# Nanobody variants against a Streptomyces CMP/dCMP-type deaminase domain-containing protein

The nanobody covered a surface of β-strands and adjoining loops on its target, a CMP/dCMP-type deaminase domain-containing protein from Streptomyces. Methionine, isoleucine, tyrosine and tryptophan gave the strands a hydrophobic face, accompanied by polar residues and two loop prolines. Every structure here, like every gain, loss or tie, was computed rather than measured.

Target sequence: MGILDVGGDQLPMISGPGGQSGLLKNLPGRIKANAEHVETHAAAFLRMNPGVRKAMLYIDYPTGACGACRSTLPDMLPEGAQLWVISPRKTEKFVGLPD

Starting nanobody: EVQLVESGGGVVQPGGSLRLSCAASGFNFISPLEYWYRQAAGIERELIASILFGGFIWYADSVKGRFTISRDNSENTMYLQMNSLRAEDTGLYYCVKSVVYLGDFDNMFDVWGQGTLVTVSS

Co-folded model of the target and the binder:
């Protein structure tokens, strides 16, 4: 479970197959395994809203982004978009790579 | 420029309660992650509780059910309510806030308080 904070506006992000993750269907197949994770939904939101360049994702997993998400978030995020992932025990920043 | 001041420590009997406060001074910042550490003499410090700006809360098993973390965003103050205190809870309690200054989103860093001493006499 997570909350995406965009300029002070907090948006609930729920894990699962629904929601915004479908917007990433055209990305390389290497990210399909994590398509249901909150981190993937956050990346999809940023691709749907390209004017949003910076956001914070608060998650309830104590150890931070999952390993698959950690390795794929730079590819999932729009180029140059910055996402801080904040968990109870860890903070991490990800920056989108060129497609 | 962000500074933290803990208060509320003291001497208490086993089974007693204390409420710690962590007041932040400074302006133009947010704290996405705030937490409490404690350290007994000669032991590594232990992360015991955290609260995220989004509202998620985590507790270490050693304090779960006895301690409650909260925050008051209007006063930039975090609290730790400590109930059912035991001798093993004796130690120096530090508050920590991760800080991001408005206008410098690229950097996040931790600010530590000076510590407040809690002594549970047995």
């Amino acid at each position: 479970m997570g909350i995406l904070d965009v300029g002070g506006d907090q948006l609930p992000m729920i894990s699962g197959p629904g929601g915004q993750s479908g917007l990433l269907k055209n990305l390389p197949g290497r990210i399909k395994a994590n398509a249901e994770h909150v981190e993937t939904h956050a990346a999809a939101f940023l691709r749907m809203n390209p004017g949003v360049r910076k956001a914070m994702l608060y998650i309830d997993y104590p150890t931070g982004a999952c390993g698959a998400c950690r390795s794929t978030l730079p590819d999932m995020l729009p180029e140059g978009a910055q996402l801080w992932v904040i968990s109870p025990r860890k903070t991490e920043k990800f920056v989108g790579l060129p497609d | 420029e962000v500074q933290l001041v803990e208060s509320g420590g003291g001497v208490v009997q086993p089974g007693g309660s204390l409420r710690l406060s962590c007041a932040a001074s400074g302006f133009n910042f947010i704290s996405p992650l705030e937490y409490w550490y404690r350290q007994a003499a000669g032991i590594e410090r232990e992360l015991i509780a955290s609260i995220l700006f989004g509202g998620f809360i985590w507790y270490a098993d050693s304090v779960k059910g006895r301690f409650t973390i909260s925050r008051d965003n209007s006063e930039n103050t975090m609290y730790l309510q400590m109930n059912s205190l035991r001798a093993e809870d004796t130690g120096l309690y530090y508050c920590v806030k991760s800080v991001v200054y408005l206008g410098d989103f690229d950097n996040m860093f931790d600010v530590w308080g000076q510590g407040t001493l809690v002594t549970v006499s047995s």

Residues are numbered sequentially along each chain, without an antibody numbering scheme. Each variant was made from the reference, the best design at that point, and compared with it.

## S50R+M108L

In the binder's CDR2, S50 lay against target P88 and hydrogen-bonded to its backbone, while M108 in CDR3 touched target W84, I86 and T91. With arginine and leucine in their places, the variant underperformed in silico and was dropped. It could not be placed reliably on the target. Arginine may have been too large for the serine's site, but neither edit was tested alone.

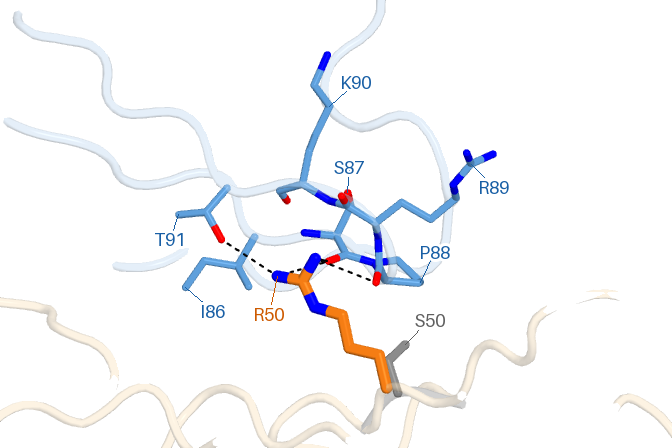
S50R near target P88, R89 and T91, with the old side chain in gray, the new one in orange and target residues in blue. Throughout, dashed lines are the polar contacts of just the one model drawn; only those that persist from model to model count as bonds in the text.

## G54Y

Tyrosine replaced CDR2 residue G54, which only grazed target I3, Q10 and Y58. This variant outperformed the starting design in silico and became the reference. The new side chain packed against all three residues and target D5, with which it also formed a hydrogen bond. It probably helped by covering surface that glycine had left open.

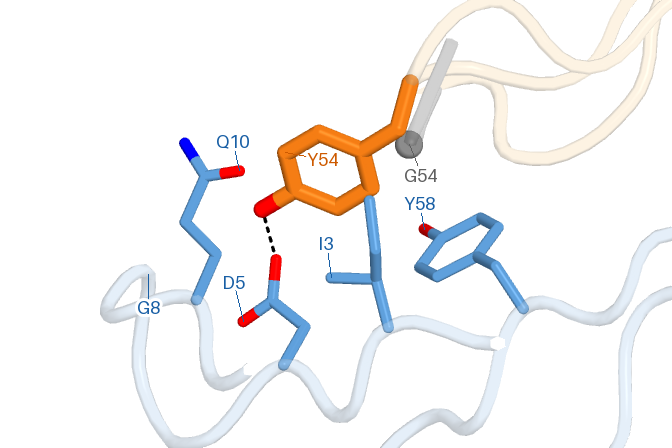
G54Y beside target I3, D5, Q10 and Y58.

## D106Y

D106 in CDR3 made a hydrogen bond to target Q82 and a backbone hydrogen bond to target K93. Tyrosine here underperformed in silico, so aspartate stayed. The ring rested on Q82 without bonding to it, and the backbone link survived. Added bulk or the loss of negative charge near target lysines could have been responsible.

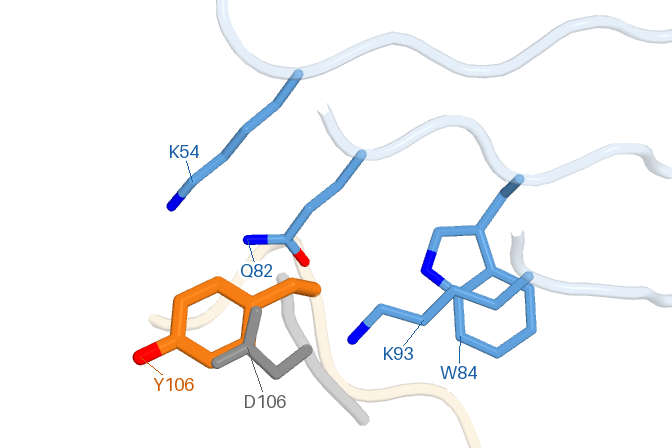
D106Y among target K54, Q82, W84 and K93.

## P32A

This edit put alanine in place of CDR1 residue P32, which sat against target M56, Y58 and I86. In silico, the variant underperformed the reference and was set aside. Alanine reached only I86, and binder V100 also lost touch with target M56. The proline ring likely supplied hydrophobic surface and helped hold the loop's shape.

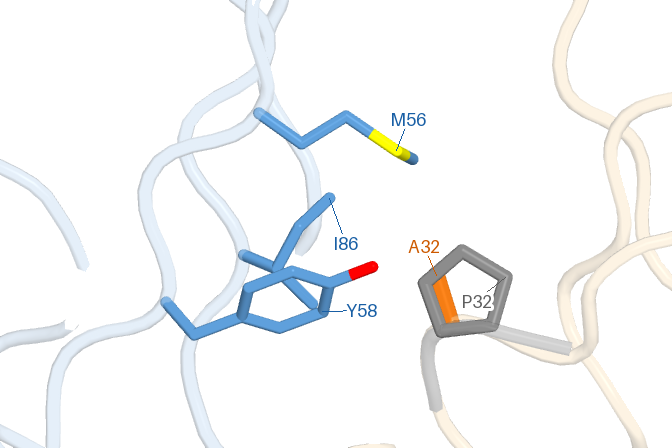
P32A facing target M56, Y58 and I86.

## D106E

Binder D106, with its bonds to target Q82 and K93, was lengthened to glutamate. The result was roughly level with the reference in silico and was not adopted. Glutamate kept the backbone bond to K93 but lost the bond to Q82. That bond therefore seemed dispensable, leaving charge or size as the likelier problem with tyrosine.

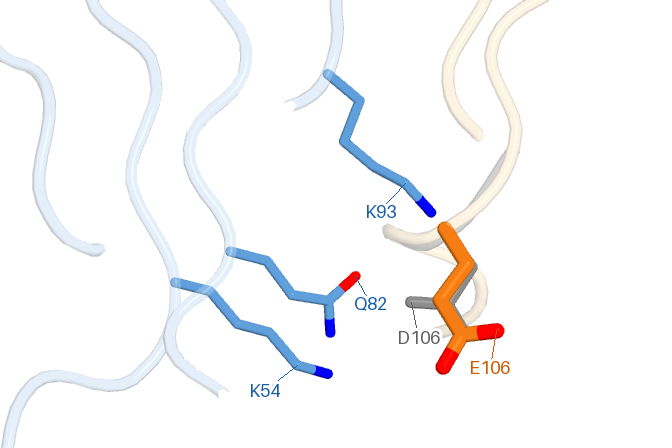
D106E with target K54, Q82 and K93.

## F53M+Y54V

Two CDR2 aromatics became methionine and valine. F53 had touched target Y58, and Y54 had covered target I3, Q10 and Y58 while packing and bonding with target D5. Together the edits outperformed the reference in silico, and both were carried forward.

M53 still met target Y58, while V54 kept only target I3 and Y58. The reduced contacts did not explain the gain, which could not be assigned to either edit, but the bond to D5 was evidently not essential.

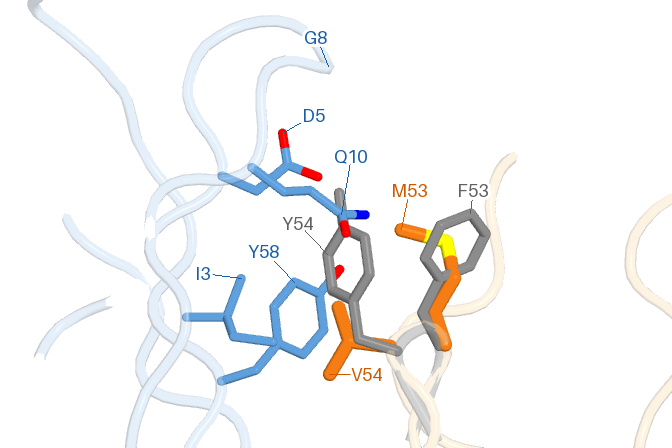
F53M+Y54V alongside target I3, D5, Q10 and Y58.

## D106E+M108W

Glutamate again replaced binder D106, the partner of target Q82 and K93, and tryptophan replaced M108, which lay on target W84, I86 and T91. The pair underperformed in silico and was discarded.

E106 formed a salt bridge with target K93, but W108 no longer met target W84. Binder P32, L47 and V100 also lost their respective contacts with target I86, R89 and M56. Since D106E alone had been neutral on the previous reference, the bulky tryptophan was the likelier cause.

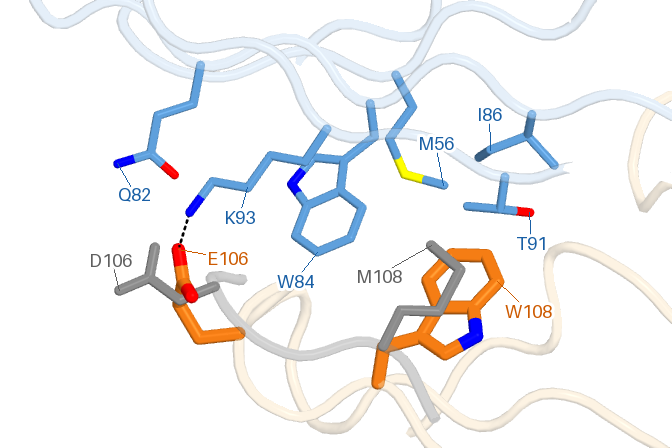
D106E+M108W near target Q82, W84, I86, T91 and K93.

## V100I+N107H

In CDR3, V100 touched target M56 and N107 only brushed target W84. Changing them to isoleucine and histidine made little difference in silico, and the reference stood. I100 added contact with W84, H107 remained peripheral, and binder I30 parted from target M56. The packing gained may have offset the packing lost.

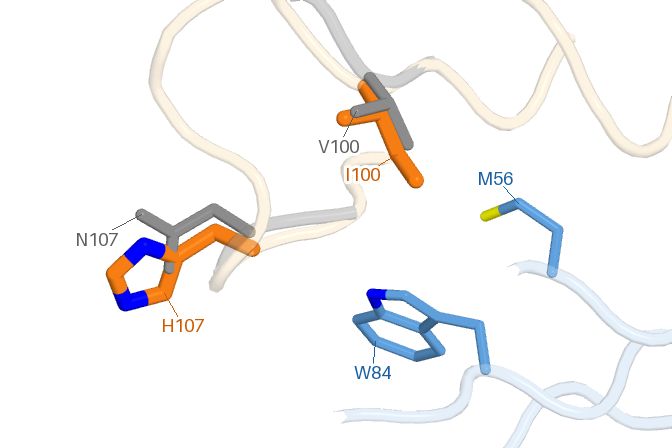
V100I+N107H next to target M56 and W84.

## V54G

Binder V54, resting on target I3 and Y58, was returned to glycine. The variant underperformed in silico, and valine was retained. Glycine made only glancing contact with the patch, and binder V100 lost target M56. As with G54Y, the comparison suggested that this position benefited from a side chain able to reach I3 and Y58.

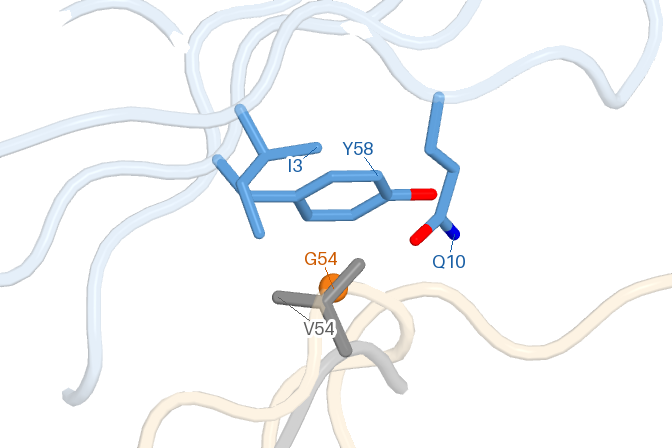
V54G opposite target I3, Q10 and Y58.

## I30F+M108H

Phenylalanine replaced I30 in CDR1, a neighbor of target M56, and histidine replaced binder M108 over target W84, I86 and T91. This combination underperformed in silico and was not kept.

F30 stayed on M56, while H108 left I86 and T91, packed against M56 and W84, and hydrogen-bonded to the latter. Binder D106 gained a salt bridge to target K54, but both it and binder F105 lost their backbone bonds to the target. A displaced CDR3 may have cost more than the new polar contacts returned, though the edits were not separated.

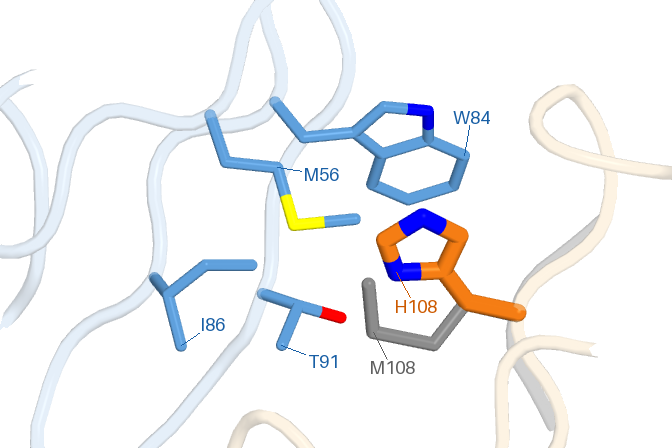
M108H with target M56, W84, I86 and T91.

## P32A+S50I

Alanine replaced binder P32 on target M56, Y58 and I86, and isoleucine replaced binder S50, which bonded to the backbone of target P88. The variant underperformed by a wide margin in silico and was rejected. No dependable model of the complex emerged. P32A alone had cost less on an earlier reference, so isoleucine, which is larger than serine and lacks its hydroxyl, probably added to the damage.

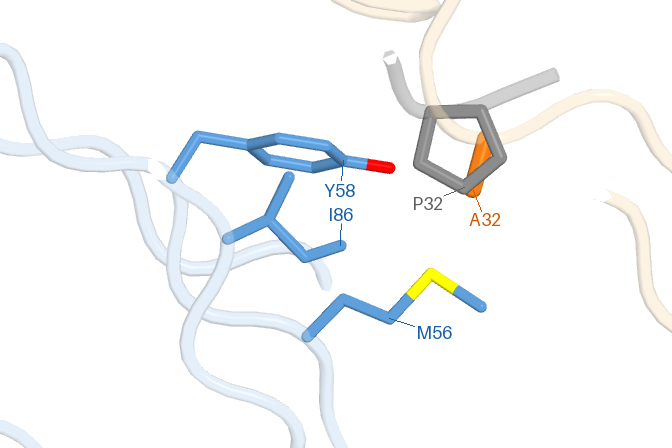
P32A beside target M56, Y58 and I86.

## S50R+L52D

Two charges entered CDR2, where S50 bonded to target P88 and L52 lay against target Y58, I86, S87 and P88. In silico this variant underperformed heavily, leaving the reference unchanged. Its position on the target was too uncertain to assign contacts. Crowding by arginine and the cost of burying aspartate against a largely nonpolar surface were both plausible causes.

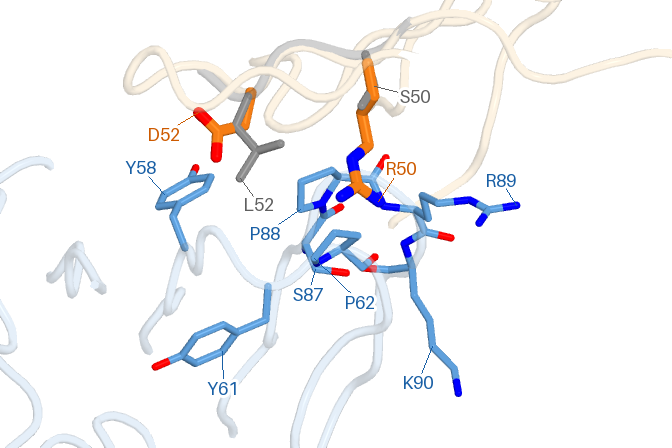
S50R+L52D laid onto the earlier design's pose, near target Y58, S87, P88 and R89.

## L33W+D106S

CDR1 residue L33, touching target P88, became tryptophan, and binder D106, bonded to target Q82 and K93, became serine. The pair greatly underperformed in silico and went no further.

W33 spread along target P88, R89, K90 and T91 and bonded to the backbone of P88. However, S106 kept neither of aspartate's bonds, and binder V100 lost target M56. The loosened CDR3 may have outweighed the added loop contacts, whichever edit caused it.

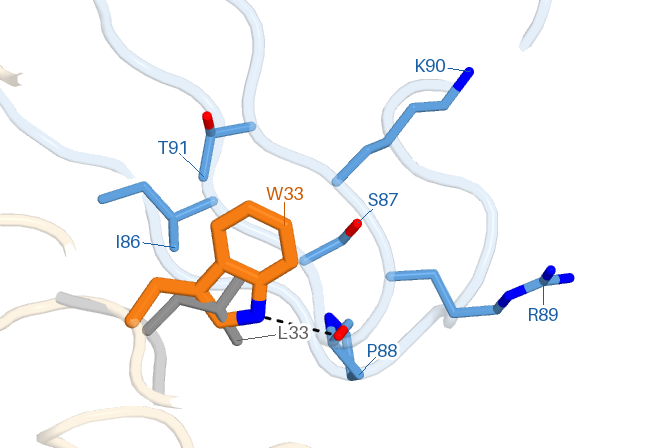
L33W along target P88, R89, K90 and T91.

## V54P+F105Y

Proline replaced binder V54 on target I3 and Y58. Tyrosine replaced CDR3 residue F105, which nestled against target K54, A55, M56 and W84 and made a backbone bond to W84. The variant underperformed in silico, so the reference was kept.

P54 preserved valine's contacts. Y105 retained the backbone bond but packed only against M56, while binder D106 gained a salt bridge to target K54. The lost packing suggested that the added hydroxyl fitted poorly, although F105Y was not tested alone.

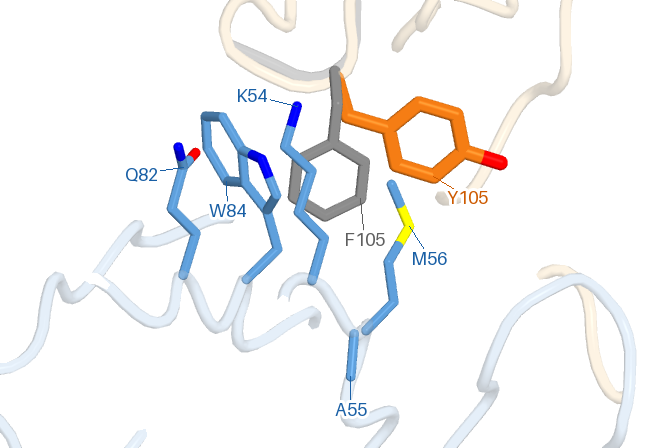
F105Y among target K54, A55, M56, Q82 and W84.

## W58I

The binder's W58, in CDR2, spanned target loop residues P62, P88 and R89. Isoleucine in its place underperformed in silico and was not retained. It kept P88 and R89 but missed P62, and binder S50 stopped packing against P88. The broad indole ring probably bridged the two loops in a way that a shorter side chain could not.

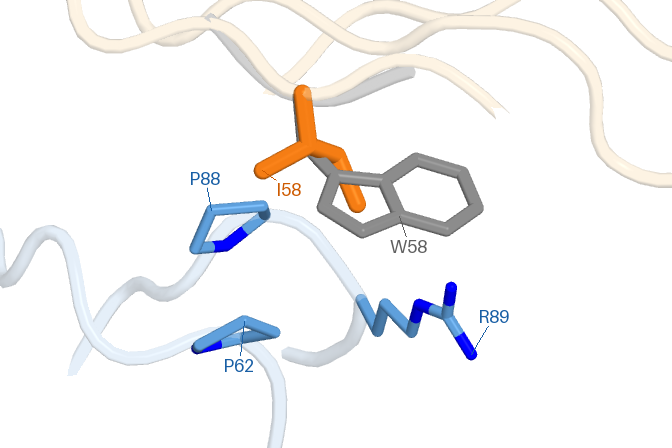
W58I facing target P62, P88 and R89.

## L52T+V54P

In CDR2, threonine replaced L52, which touched target Y58, I86, S87 and P88, and proline replaced V54 on target I3 and Y58. The variant outperformed the reference in silico and took its place.

T52 kept all of leucine's partners except I86, and P54 kept both of valine's. Binder L47 and S50 lost their packing against target R89 and P88, respectively. These contacts did not account for the gain. A better-set loop shape was one possibility, but neither edit could be credited alone.

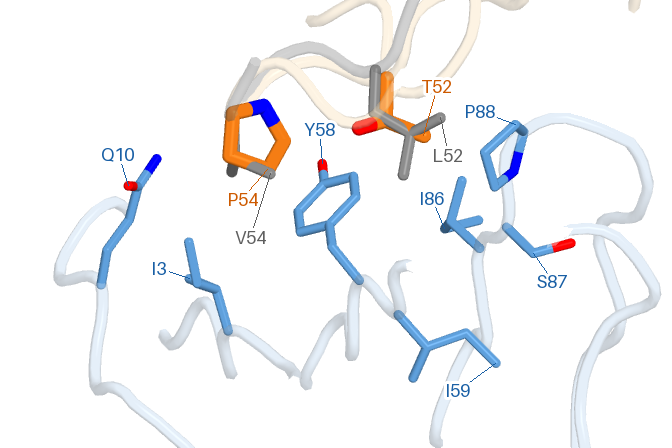
L52T+V54P near target I3, Y58, I86, S87 and P88.

## L52T+F53M+G54P

The best design overall differed from the start by L52T+F53M+G54P, all in CDR2. It far outperformed the starting nanobody in silico, and its interface was predicted with moderate confidence.

Final nanobody: EVQLVESGGGVVQPGGSLRLSCAASGFNFISPLEYWYRQAAGIERELIASITMPGFIWYADSVKGRFTISRDNSENTMYLQMNSLRAEDTGLYYCVKSVVYLGDFDNMFDVWGQGTLVTVSS

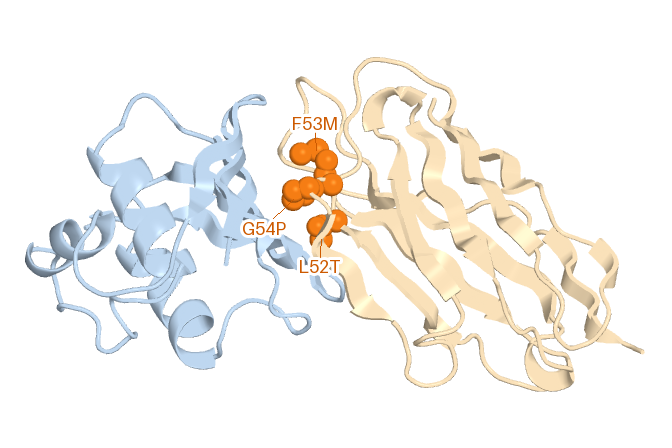
The whole final complex, with the target in pale blue, the binder in pale orange and the side chains that differ from the start as orange spheres.

The predictions favored a binder that covered the target's hydrophobic strands with closely fitting nonpolar side chains: P32 on target M56, Y58 and I86, with F105 and M108 around target W84. At the target's loops they favored the broad ring of binder W58 and a small hydrogen-bonding residue at binder position 50. Binder F56 covered the target's N-terminus and Y58 to D60, but was never varied.

Binder position 54 did better with a side chain reaching target I3 and Y58, and the best combination was T52, M53 and P54. Either acidic residue served at binder position 106. The edits to avoid were those that trimmed binder P32 or W58, left glycine at 54 or put tyrosine at 106. On the weaker evidence of paired edits, the predictions also disfavored bulk at binder positions 33 and 50, charge at 52, tyrosine at 105 and replacement of M108.